The target, a DUF3558 domain-containing protein from Streptomyces sp. CB03238, has the sequence: MDSLCRLSKPLTLTIAGMTLLTVVSCDTSSPEVPASMCGTRIEPGLSRPLLEPLGEFDEFNRLDPEHPKTAPCVVSVDGDPALRFRLAFHSESPDLMKWANESSIVGLTNPSVIDLGFEASVVGNEGAIATEACRTAEGDRLTLSVVAPRVPPAKENLRPAIEKFMKAYMNNTIAMLGCGGTKR

The starting design is a 67-residue minibinder: QHHHHFGLSDDDLDLLRFLLNQGKNASAENFYNLAKFFLADEDDPERQKQMIREFMRAREERKKKNQ

Predicted starting complex, target first:
């Protein structure tokens, strides 16, 4: 009897046992878009278009908490991978179009260079890759990829949502990591 | 004793459990691609291949058990 989603008047209802009433207004099945994924905060409204259809969320983050060099992470919806994130620290300037066209891990369909305000960015039909200067013990640059494996590769209509998501998510990741040189 | 026969760490076993739970409707191809995604950074190519084979074997065993 833990369906106390509305405790506004529990006492007056105890005696009624309420029957309540509330006929299933408890939305225990209502999915909540996560406000944080793979350790980075992100506005739910930016995530929602990439996570639909919604369901029960689960996450596995293979981050090495001591000194991560790469951090693959998957967010799943009802046991179905919905977003794959990969964080990598390095010093060289990567060729993101080459990664997008050739990588079996972070490759994208129909990739094109775009300007999201980072050192480099590429967007495809089902994801994006961005690189920004980020000085840490692991290197001078951070590259982040996001892929939405449930997006059919020929489906182009999610590119604007992916761009907005990547811009916000990458900025929040940079801020969380302290890539402004304020960390030791 | 907790280490796996092929040197799988506790984190590797947790990953395998996660991957197996992603298999409600996932094809063998989707499972393989997800395993490669997580294991791409393994420095030793032989160990990477061995881990992928173990994960695929575990999937097949889970699939047989569910029949």
């Amino acid at each position: 009897m833990d369906s106390l989603c509305r405790l506004s008047k529990p006492l007056t209802l105890t005696i009624a046992g309420m029957t309540l009433l509330t006929v299933v207004s408890c939305d225990t099945s209502s999915p909540e878009v996560p406000a944080s994924m793979c350790g980075t905060r992100i506005e739910p409204g930016l995530s929602r278009p990439l996570l639909e259809p919604l369901g029960e969320f689960d996450e596995f983050n293979r981050l090495d908490p001591e000194h991560p060099k790469t951090a693959p992470c998957v967010v799943s919806v009802d046991g179905d991978p919905a977003l794959r994130f990969r964080l990598a620290f390095h010093s060289e300037s990567p060729d993101l179009m080459k990664w997008a066209n050739e990588s079996s891990i972070v490759g994208l369909t129909n990739p094109s260079v775009i300007d999201l305000g980072f050192e480099a960015s590429v967007v495809g039909n089902e994801g994006a890759i961005a690189t920004e200067a980020c000085r840490t013990a692991e290197g001078d640059r951070l590259t982040l990829s996001v892929v939405a494996p449930r997006v059919p590769p020929a489906k182009e209509n999610l590119r604007p949502a992916i761009e907005k998501f990547m811009k916000a998510y990458m900025n929040n990741t940079i801020a969380m990591l302290g890539c402004g040189g304020t960390k030791r | 004793q907790h280490h796996h026969h092929f040197g799988l760490s506790d984190d590797d076993l947790d990953l395998l459990r996660f991957l197996l739970n992603q298999g409600k409707n996932a094809s063998a191809e989707n499972f393989y691609n997800l395993a490669k995604f997580f294991l791409a950074d393994e420095d030793d190519p032989e160990r990477q291949k061995q881990m992928i084979r173990e994960f695929m074997r575990a999937r097949e065993e889970r699939k047989k058990k569910n029949q």

The site is a set of strands and adjoining loops, where target Phe60, Pro72 and Val74 form a nonpolar patch bordered by Arg62, Arg84 and Arg86. The binder covers it with Leu15 and Phe18 from helix 1 and Phe37 and Phe38 from helix 2. All structures here are generated by a model, and all effects on binding are predicted from them rather than measured.

The first trial, D14Q + N21K, alters helix 1, where binder Asp14 rests against target Phe60 and binder Asn21 grazes target Gly79. Predicted binding is stronger, and this variant becomes the parent sequence, the best design so far against which new changes are compared. Gln14 keeps the Phe60 contact, while Lys21 forms a salt bridge with target Asp58. Elsewhere, binder Phe38 gains a backbone hydrogen bond to target Arg62, and binder Asp11 comes near the like charge of target Asp64. Both the new ion pair and the removal of a charge beside an aromatic ring may help.

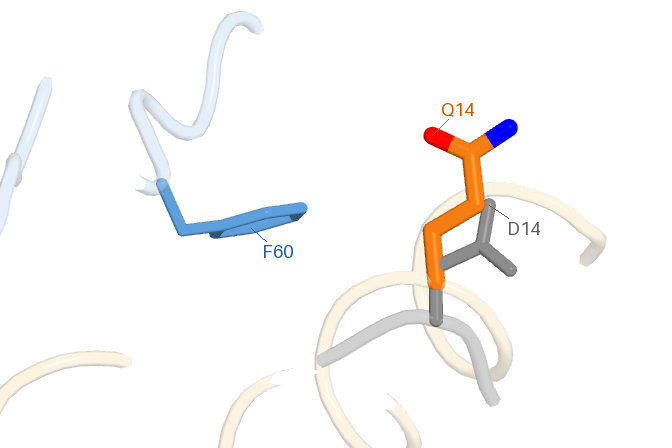
D14Q beside target Phe60, with the old side chain in gray, the new one in orange and the target in blue. These views use one predicted model apiece and draw its polar contacts as dashes; the text goes by what most predictions agree on, which may be fewer bonds.

Trial 2, K24R + E42R, changes two binder loop residues: Lys24 has no lasting partner, and Glu42 brushes target His67. The predicted effect is strongly negative. Arg24 only skims target Asp78 and Gly79, Arg42 lies near target Arg62, and binder Phe38 loses its backbone hydrogen bond. Repulsion between Arg42 and Arg62 is a plausible contributor, though neither change is tested alone.

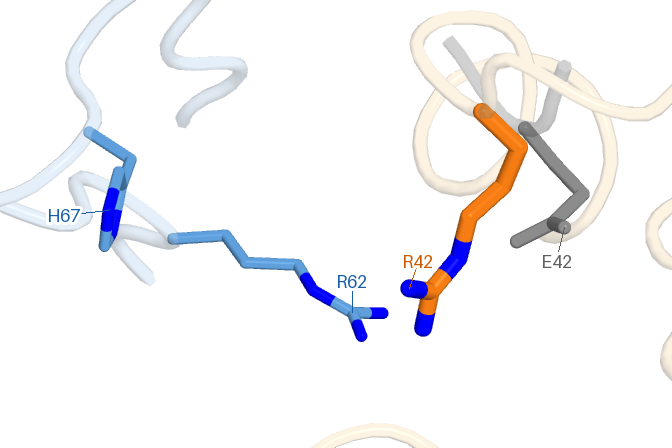
E42R with target Arg62 and His67.

In trial 3, K24E + F38M pairs the free binder Lys24 with Phe38, whose ring contacts target Phe60, Arg62, Pro72, Cys73 and Val74. The variant ranks lower than the parent sequence. Glu24 finds no partner, and Met38 gives up Phe60, Cys73 and the backbone hydrogen bond. Binder Asp41 also loses its hydrogen bond to target Thr70. A slender, flexible side chain probably covers this patch less well than a broad ring.

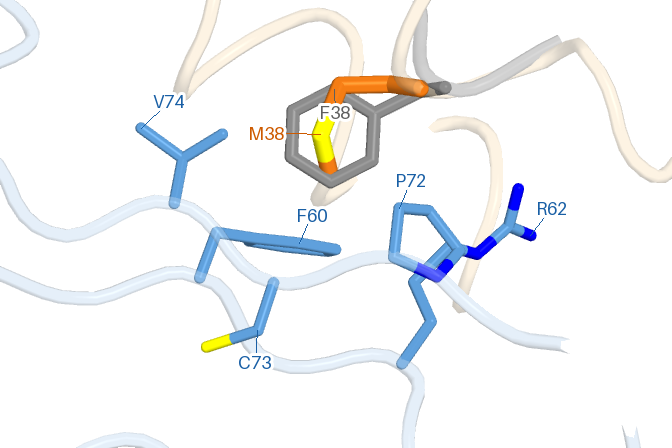
F38M among target Phe60, Arg62, Pro72, Cys73 and Val74.

Trial 4 is Q22I + R57D. Binder Gln22, in the loop after helix 1, hydrogen-bonds to target Ser76 and lies against Gly79, while binder Arg57 in helix 3 makes no persistent target contact. The pair is computed to be unfavorable. Ile22 meets both target residues without a hydrogen bond, Asp57 stays off the interface, and the backbone bond of binder Phe38 is lost. The cost could come from a β-branched residue in the loop or from the charge reversal within the binder.

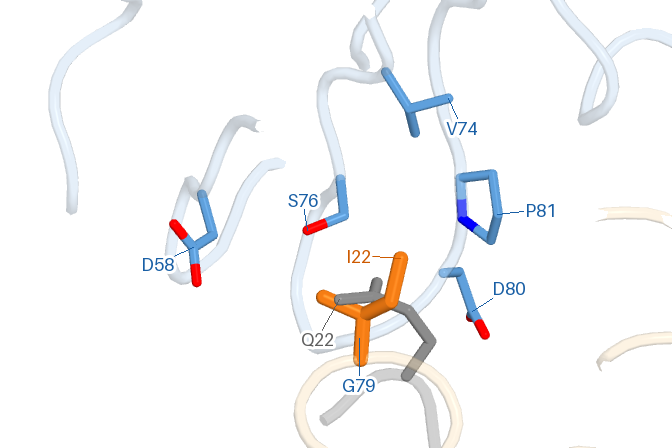
Q22I near target Ser76, Gly79 and Pro81.

Trial 5, D11I + K36L, replaces binder Asp11 in helix 1, which sits near target Asp64, and binder Lys36 in helix 2, which just reaches target Ile105. The changes are predicted to stabilize the complex, and both join D14Q + N21K in the parent sequence. Ile11 settles against target Arg62, Leu63 and Asp64, whereas Leu36 remains marginal. Binder Glu42 gains a hydrogen bond to target His67, although target Arg62 loses its packing with binder Leu15 and the backbone bond with binder Phe38. Trading charge repulsion for nonpolar contact is a reasonable explanation, but a contribution from Leu36 cannot be excluded.

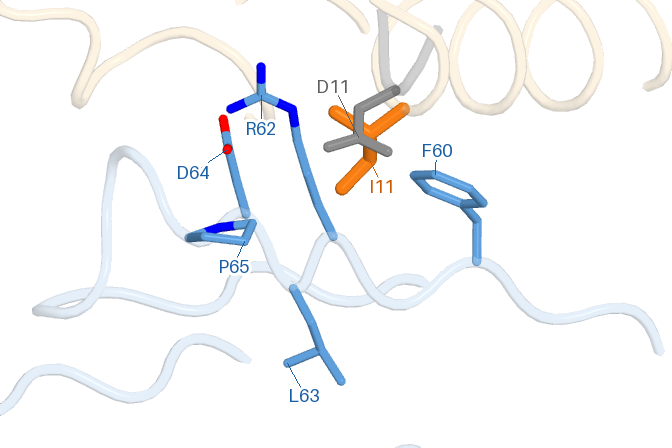
D11I alongside target Arg62, Leu63 and Asp64.

Trial 6, Q22L + L39Y, changes binder Gln22, still bonded to target Ser76, and binder Leu39 in helix 2, which grazes target Arg62. Predicted binding is essentially unchanged, so the parent sequence is kept. Leu22 lies against target Gly79 and Pro81, Tyr39 leans on Arg62, and binder Ile11 loses target Leu63. The new packing may roughly offset the lost interactions.

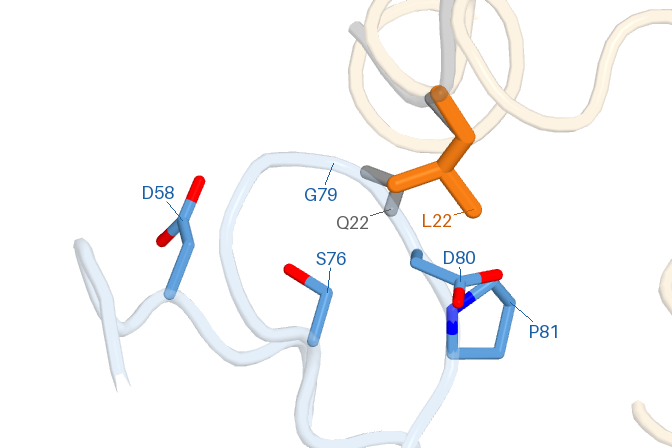
Q22L with target Ser76, Gly79 and Pro81.

In trial 7, L15Y + L39I alters binder Leu15, which sits on target Phe60, together with the lightly engaged Leu39. The variant ranks far lower. It cannot be placed reliably on the target, so its contacts are unknown. A bulkier, hydroxyl-bearing ring may crowd the nonpolar patch, and isoleucine suits a helix less well than leucine, but both ideas are conjecture.

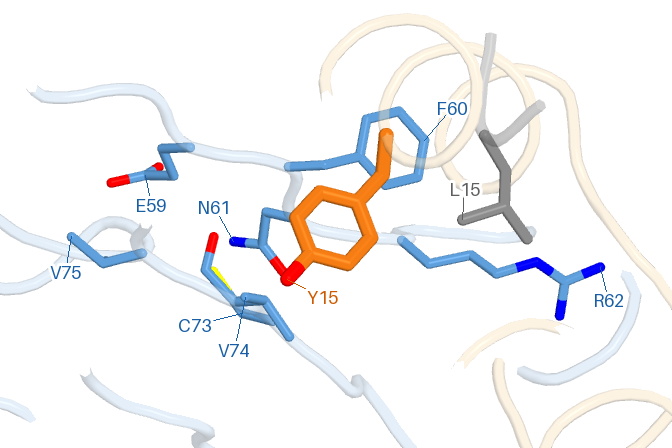
L15Y near target Phe60, Arg62 and Val74, with the variant superimposed on the earlier design's pose.

Trial 8 makes D43E + K64R. Binder Asp43, in a loop, has only glancing contact with target His67, and binder Lys64 in helix 3 has no regular partner. The predicted effect is neutral, and neither change is retained. Neither new residue engages the target steadily, which is consistent with a tolerance here for peripheral changes that preserve charge.

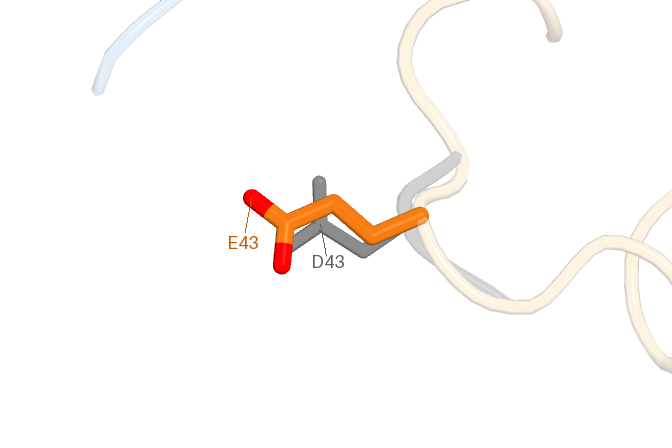
D43E with the old binder superimposed on the new pose and no target residue near enough to draw.

Trial 9, H4Y + Q22L, changes binder His4, unengaged in the N-terminal loop, and again binder Gln22, the partner of target Ser76. The variant ranks about level with the parent sequence, which stays in place. Tyr4 finds no lasting contact, Leu22 only brushes target Gly79, and binder Glu42 loses its bond to target His67. Together with trial 6, this suggests that the Ser76 hydrogen bond is dispensable.

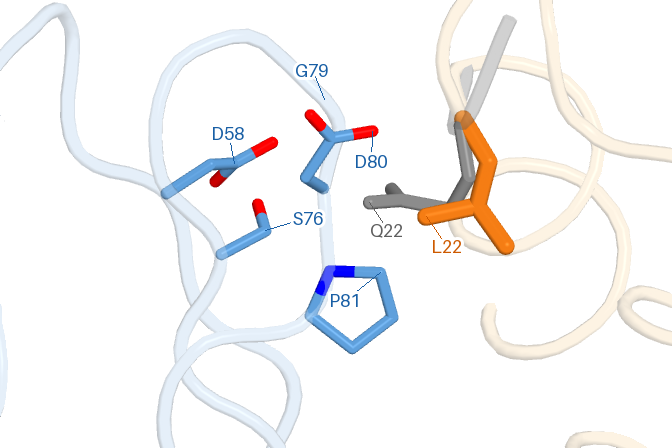
Q22L in the vicinity of target Asp58, Ser76 and Gly79.

Trial 10, F38L + D41S, involves binder Phe38 on the nonpolar patch and binder Asp41 just beyond helix 2. Asp41 rests on and hydrogen-bonds to target Thr70 and forms a salt bridge with target Arg86. Predicted binding is much weaker. Leu38 retains only target Phe60 and Pro72, and Ser41 touches Pro72 in place of the former partners. Among other shifts, binder Glu42 leaves target His67 to pair with target Arg62, which binder Arg47 also approaches. Reduced packing and the missing Arg86 salt bridge could each account for the decline.

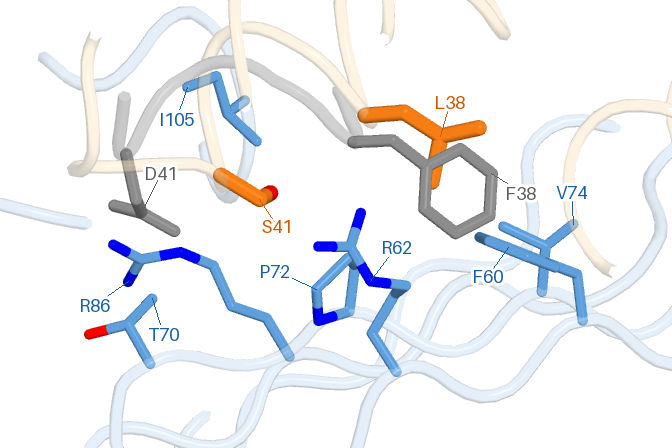
F38L + D41S among target Phe60, Arg62, Thr70, Pro72 and Arg86.

In trial 11, Q14R + D41T replaces binder Gln14, which lies on target Phe60, and the same aspartate at target Thr70 and Arg86. The pair is computed to be highly unfavorable. No dependable arrangement of the complex emerges, so contacts cannot explain the result. Threonine lacks the charge needed for a salt bridge, although the added arginine may also matter.

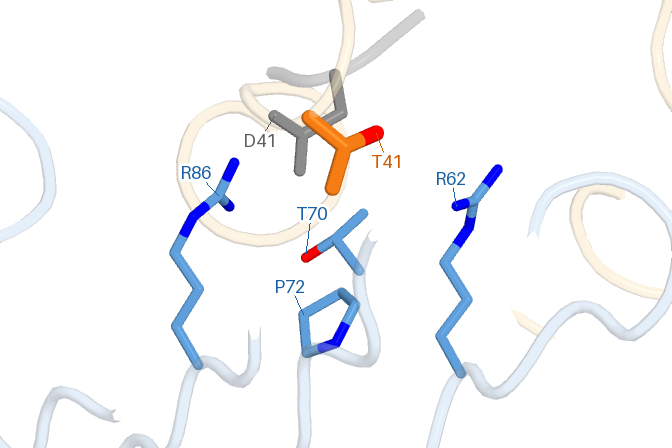
D41T with target Arg62, Thr70, Pro72 and Arg86.

Trial 12 is L34Y + D43T. Binder Leu34 in helix 2 contacts target Pro81, and binder Asp43 skims target His67. These changes are predicted to destabilize the complex greatly. Tyr34 lies against target Arg84 instead, and Thr43 reaches target Trp99. Binder Phe38 regains its backbone hydrogen bond, while binder Glu42 loses its bond to His67. Tyrosine may fit poorly beside Pro81, or the loop may be displaced; the trial does not distinguish the two.

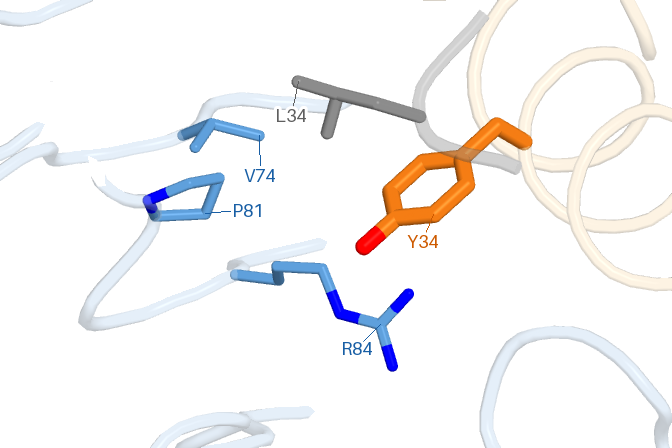
L34Y beside target Val74, Pro81 and Arg84.

Trial 13, F18Y + L39Y, adds a hydroxyl to binder Phe18, which spans target Asp58, Glu59, Phe60 and Val74, and again replaces binder Leu39 at the edge of target Arg62. The predicted effect is negative. Tyr18 gains a hydrogen bond to target Ser76 but keeps only Phe60 of its old partners, and Tyr39 rests on Arg62. Since L39Y belongs to a neutral pair in trial 6, suspicion falls on Tyr18, whose new bond may not repay the lost packing.

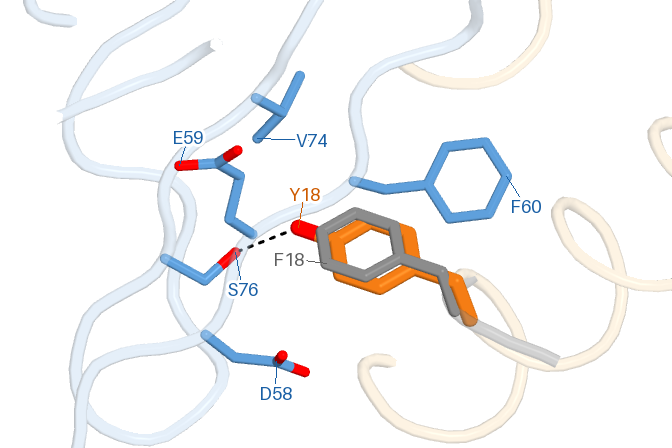
F18Y among target Asp58, Glu59, Phe60, Val74 and Ser76.

Trial 14 makes D12E + E42Q. Binder Asp12 in helix 1 forms a salt bridge with target Arg62 while lying near target Asp64, and binder Glu42 hydrogen-bonds to target His67. Predicted binding is weaker. Neither replacement holds a target contact, and binder Ile11 comes away from Arg62 and Asp64. Keeping the charge at position 12 does not preserve the salt bridge here, so side-chain length may matter, as may the lost His67 bond.

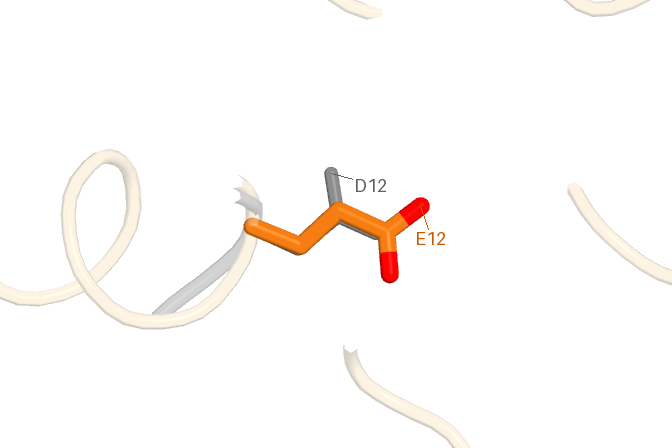
D12E with the old binder overlaid on the new pose and no target residue within drawing range.

In trial 15, K24H + D41E changes the unengaged binder Lys24 and lengthens binder Asp41, the partner of target Thr70 and Arg86. The variant ranks far below the parent sequence. Its position on the target is too uncertain for contacts to be assigned. The extra methylene may misplace the carboxylate, though an effect of His24 remains possible.

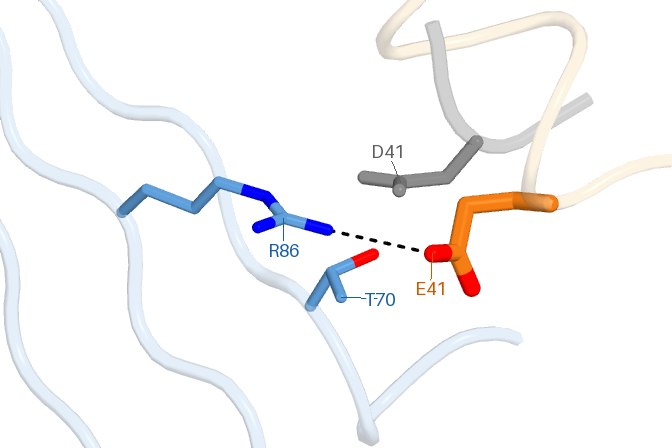
D41E with target Thr70 and Arg86.

Trial 16, L34A + D43E, shortens binder Leu34 at target Pro81 and extends binder Asp43 near target His67. The computed outcome is strongly unfavorable, and no reliable binding mode is found. Because D43E is tolerated in trial 8, the likelier cause is removal of the leucine side chain, which may support either the interface or the binder's own fold.

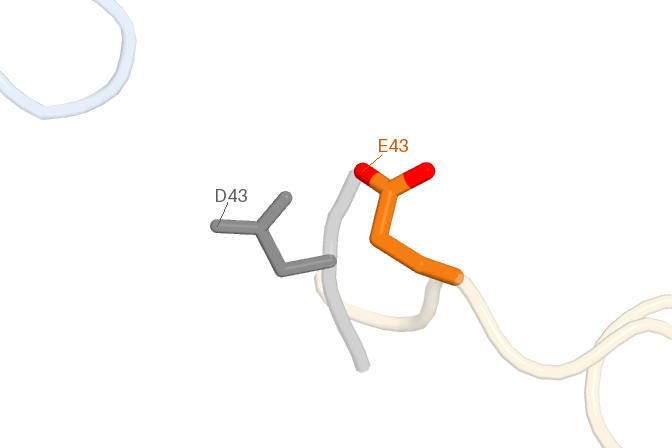
D43E with the variant overlaid on the earlier design's pose and no target residue close enough to show.

Trial 17, D12E + N25Y, alters binder Asp12, paired with target Arg62, and binder Asn25, a loop residue without a regular partner. Predicted binding is far weaker. The complex is too poorly defined to show why. D12E also appears in the lower-ranking variant of trial 14, which hints at a preference for aspartate without isolating it.

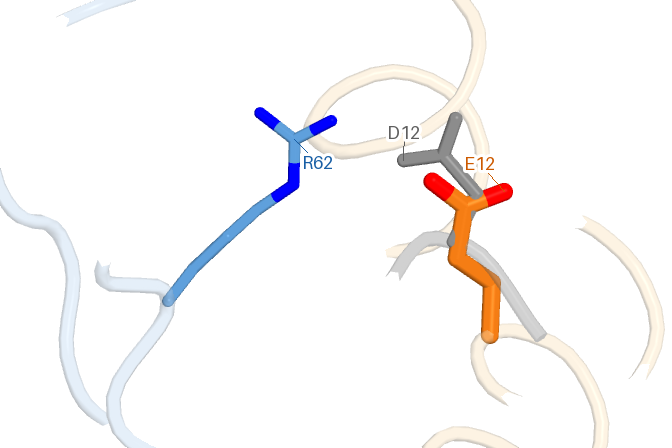
D12E near target Arg62, with the variant superimposed on the earlier design's pose.

Trial 18, Q14L + D41E, changes binder Gln14 on target Phe60 and binder Asp41 at target Thr70 and Arg86. The pair is predicted to destabilize the complex markedly. Leu14 still meets Phe60, and Glu41 keeps its interactions with Thr70, but the Arg86 salt bridge is absent. Binder Ile11 and Phe38 also lose target Leu63 and Cys73, respectively. Although Leu14 could contribute, the result suggests that position 41 needs the length of aspartate as well as its charge.

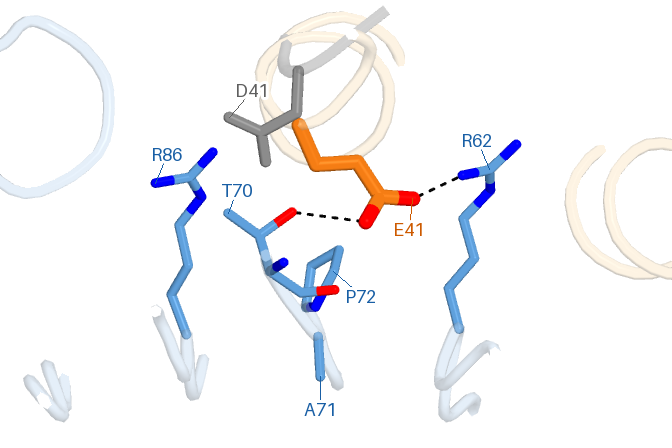
D41E among target Arg62, Thr70, Pro72 and Arg86.

The best design overall is that of trial 5, which carries D11I + D14Q + N21K + K36L, ranks higher than the starting design and has a confidently predicted interface. Its sequence is: QHHHHFGLSDIDLQLLRFLLKQGKNASAENFYNLALFFLADEDDPERQKQMIREFMRAREERKKKNQ

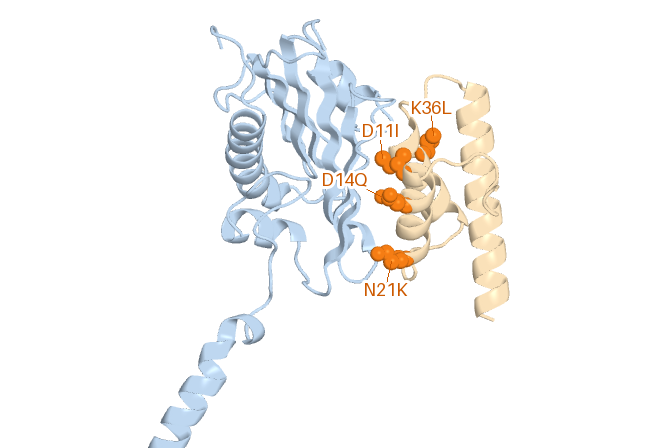
The whole final complex, with the target in pale blue, the binder in pale orange and the side chains that differ from the start as orange spheres.

Against this target, the predictions favor a closely fitted nonpolar center. Binder Leu15, Phe18, Phe37 and Phe38 cover the patch formed by target Phe60, Pro72 and Val74, with binder Leu34 on target Pro81 and binder Ala40 on target Ile105. Phenylalanine appears preferred at binder positions 18 and 38 and leucine at 15 and 34, while Phe37 and Ala40 are untested. Around this center, the predictions favor short acidic side chains, with binder Asp41 facing target Thr70 and Arg86 and binder Asp12 facing target Arg62. The improved variants add a lysine at binder position 21 opposite target Asp58, a neutral glutamine at 14, a nonpolar residue at 11 beside target Leu63 and Asp64, and a marginally engaged leucine at 36. Binder position 22 accepts glutamine or leucine.

The predictions argue against shrinking the central side chains or replacing them with tyrosine, lengthening either aspartate, neutralizing Asp41, and placing positive charge beside target Arg62. Because every trial combines two changes, these preferences remain inferences, best supported where several variants agree, as they do at binder position 41.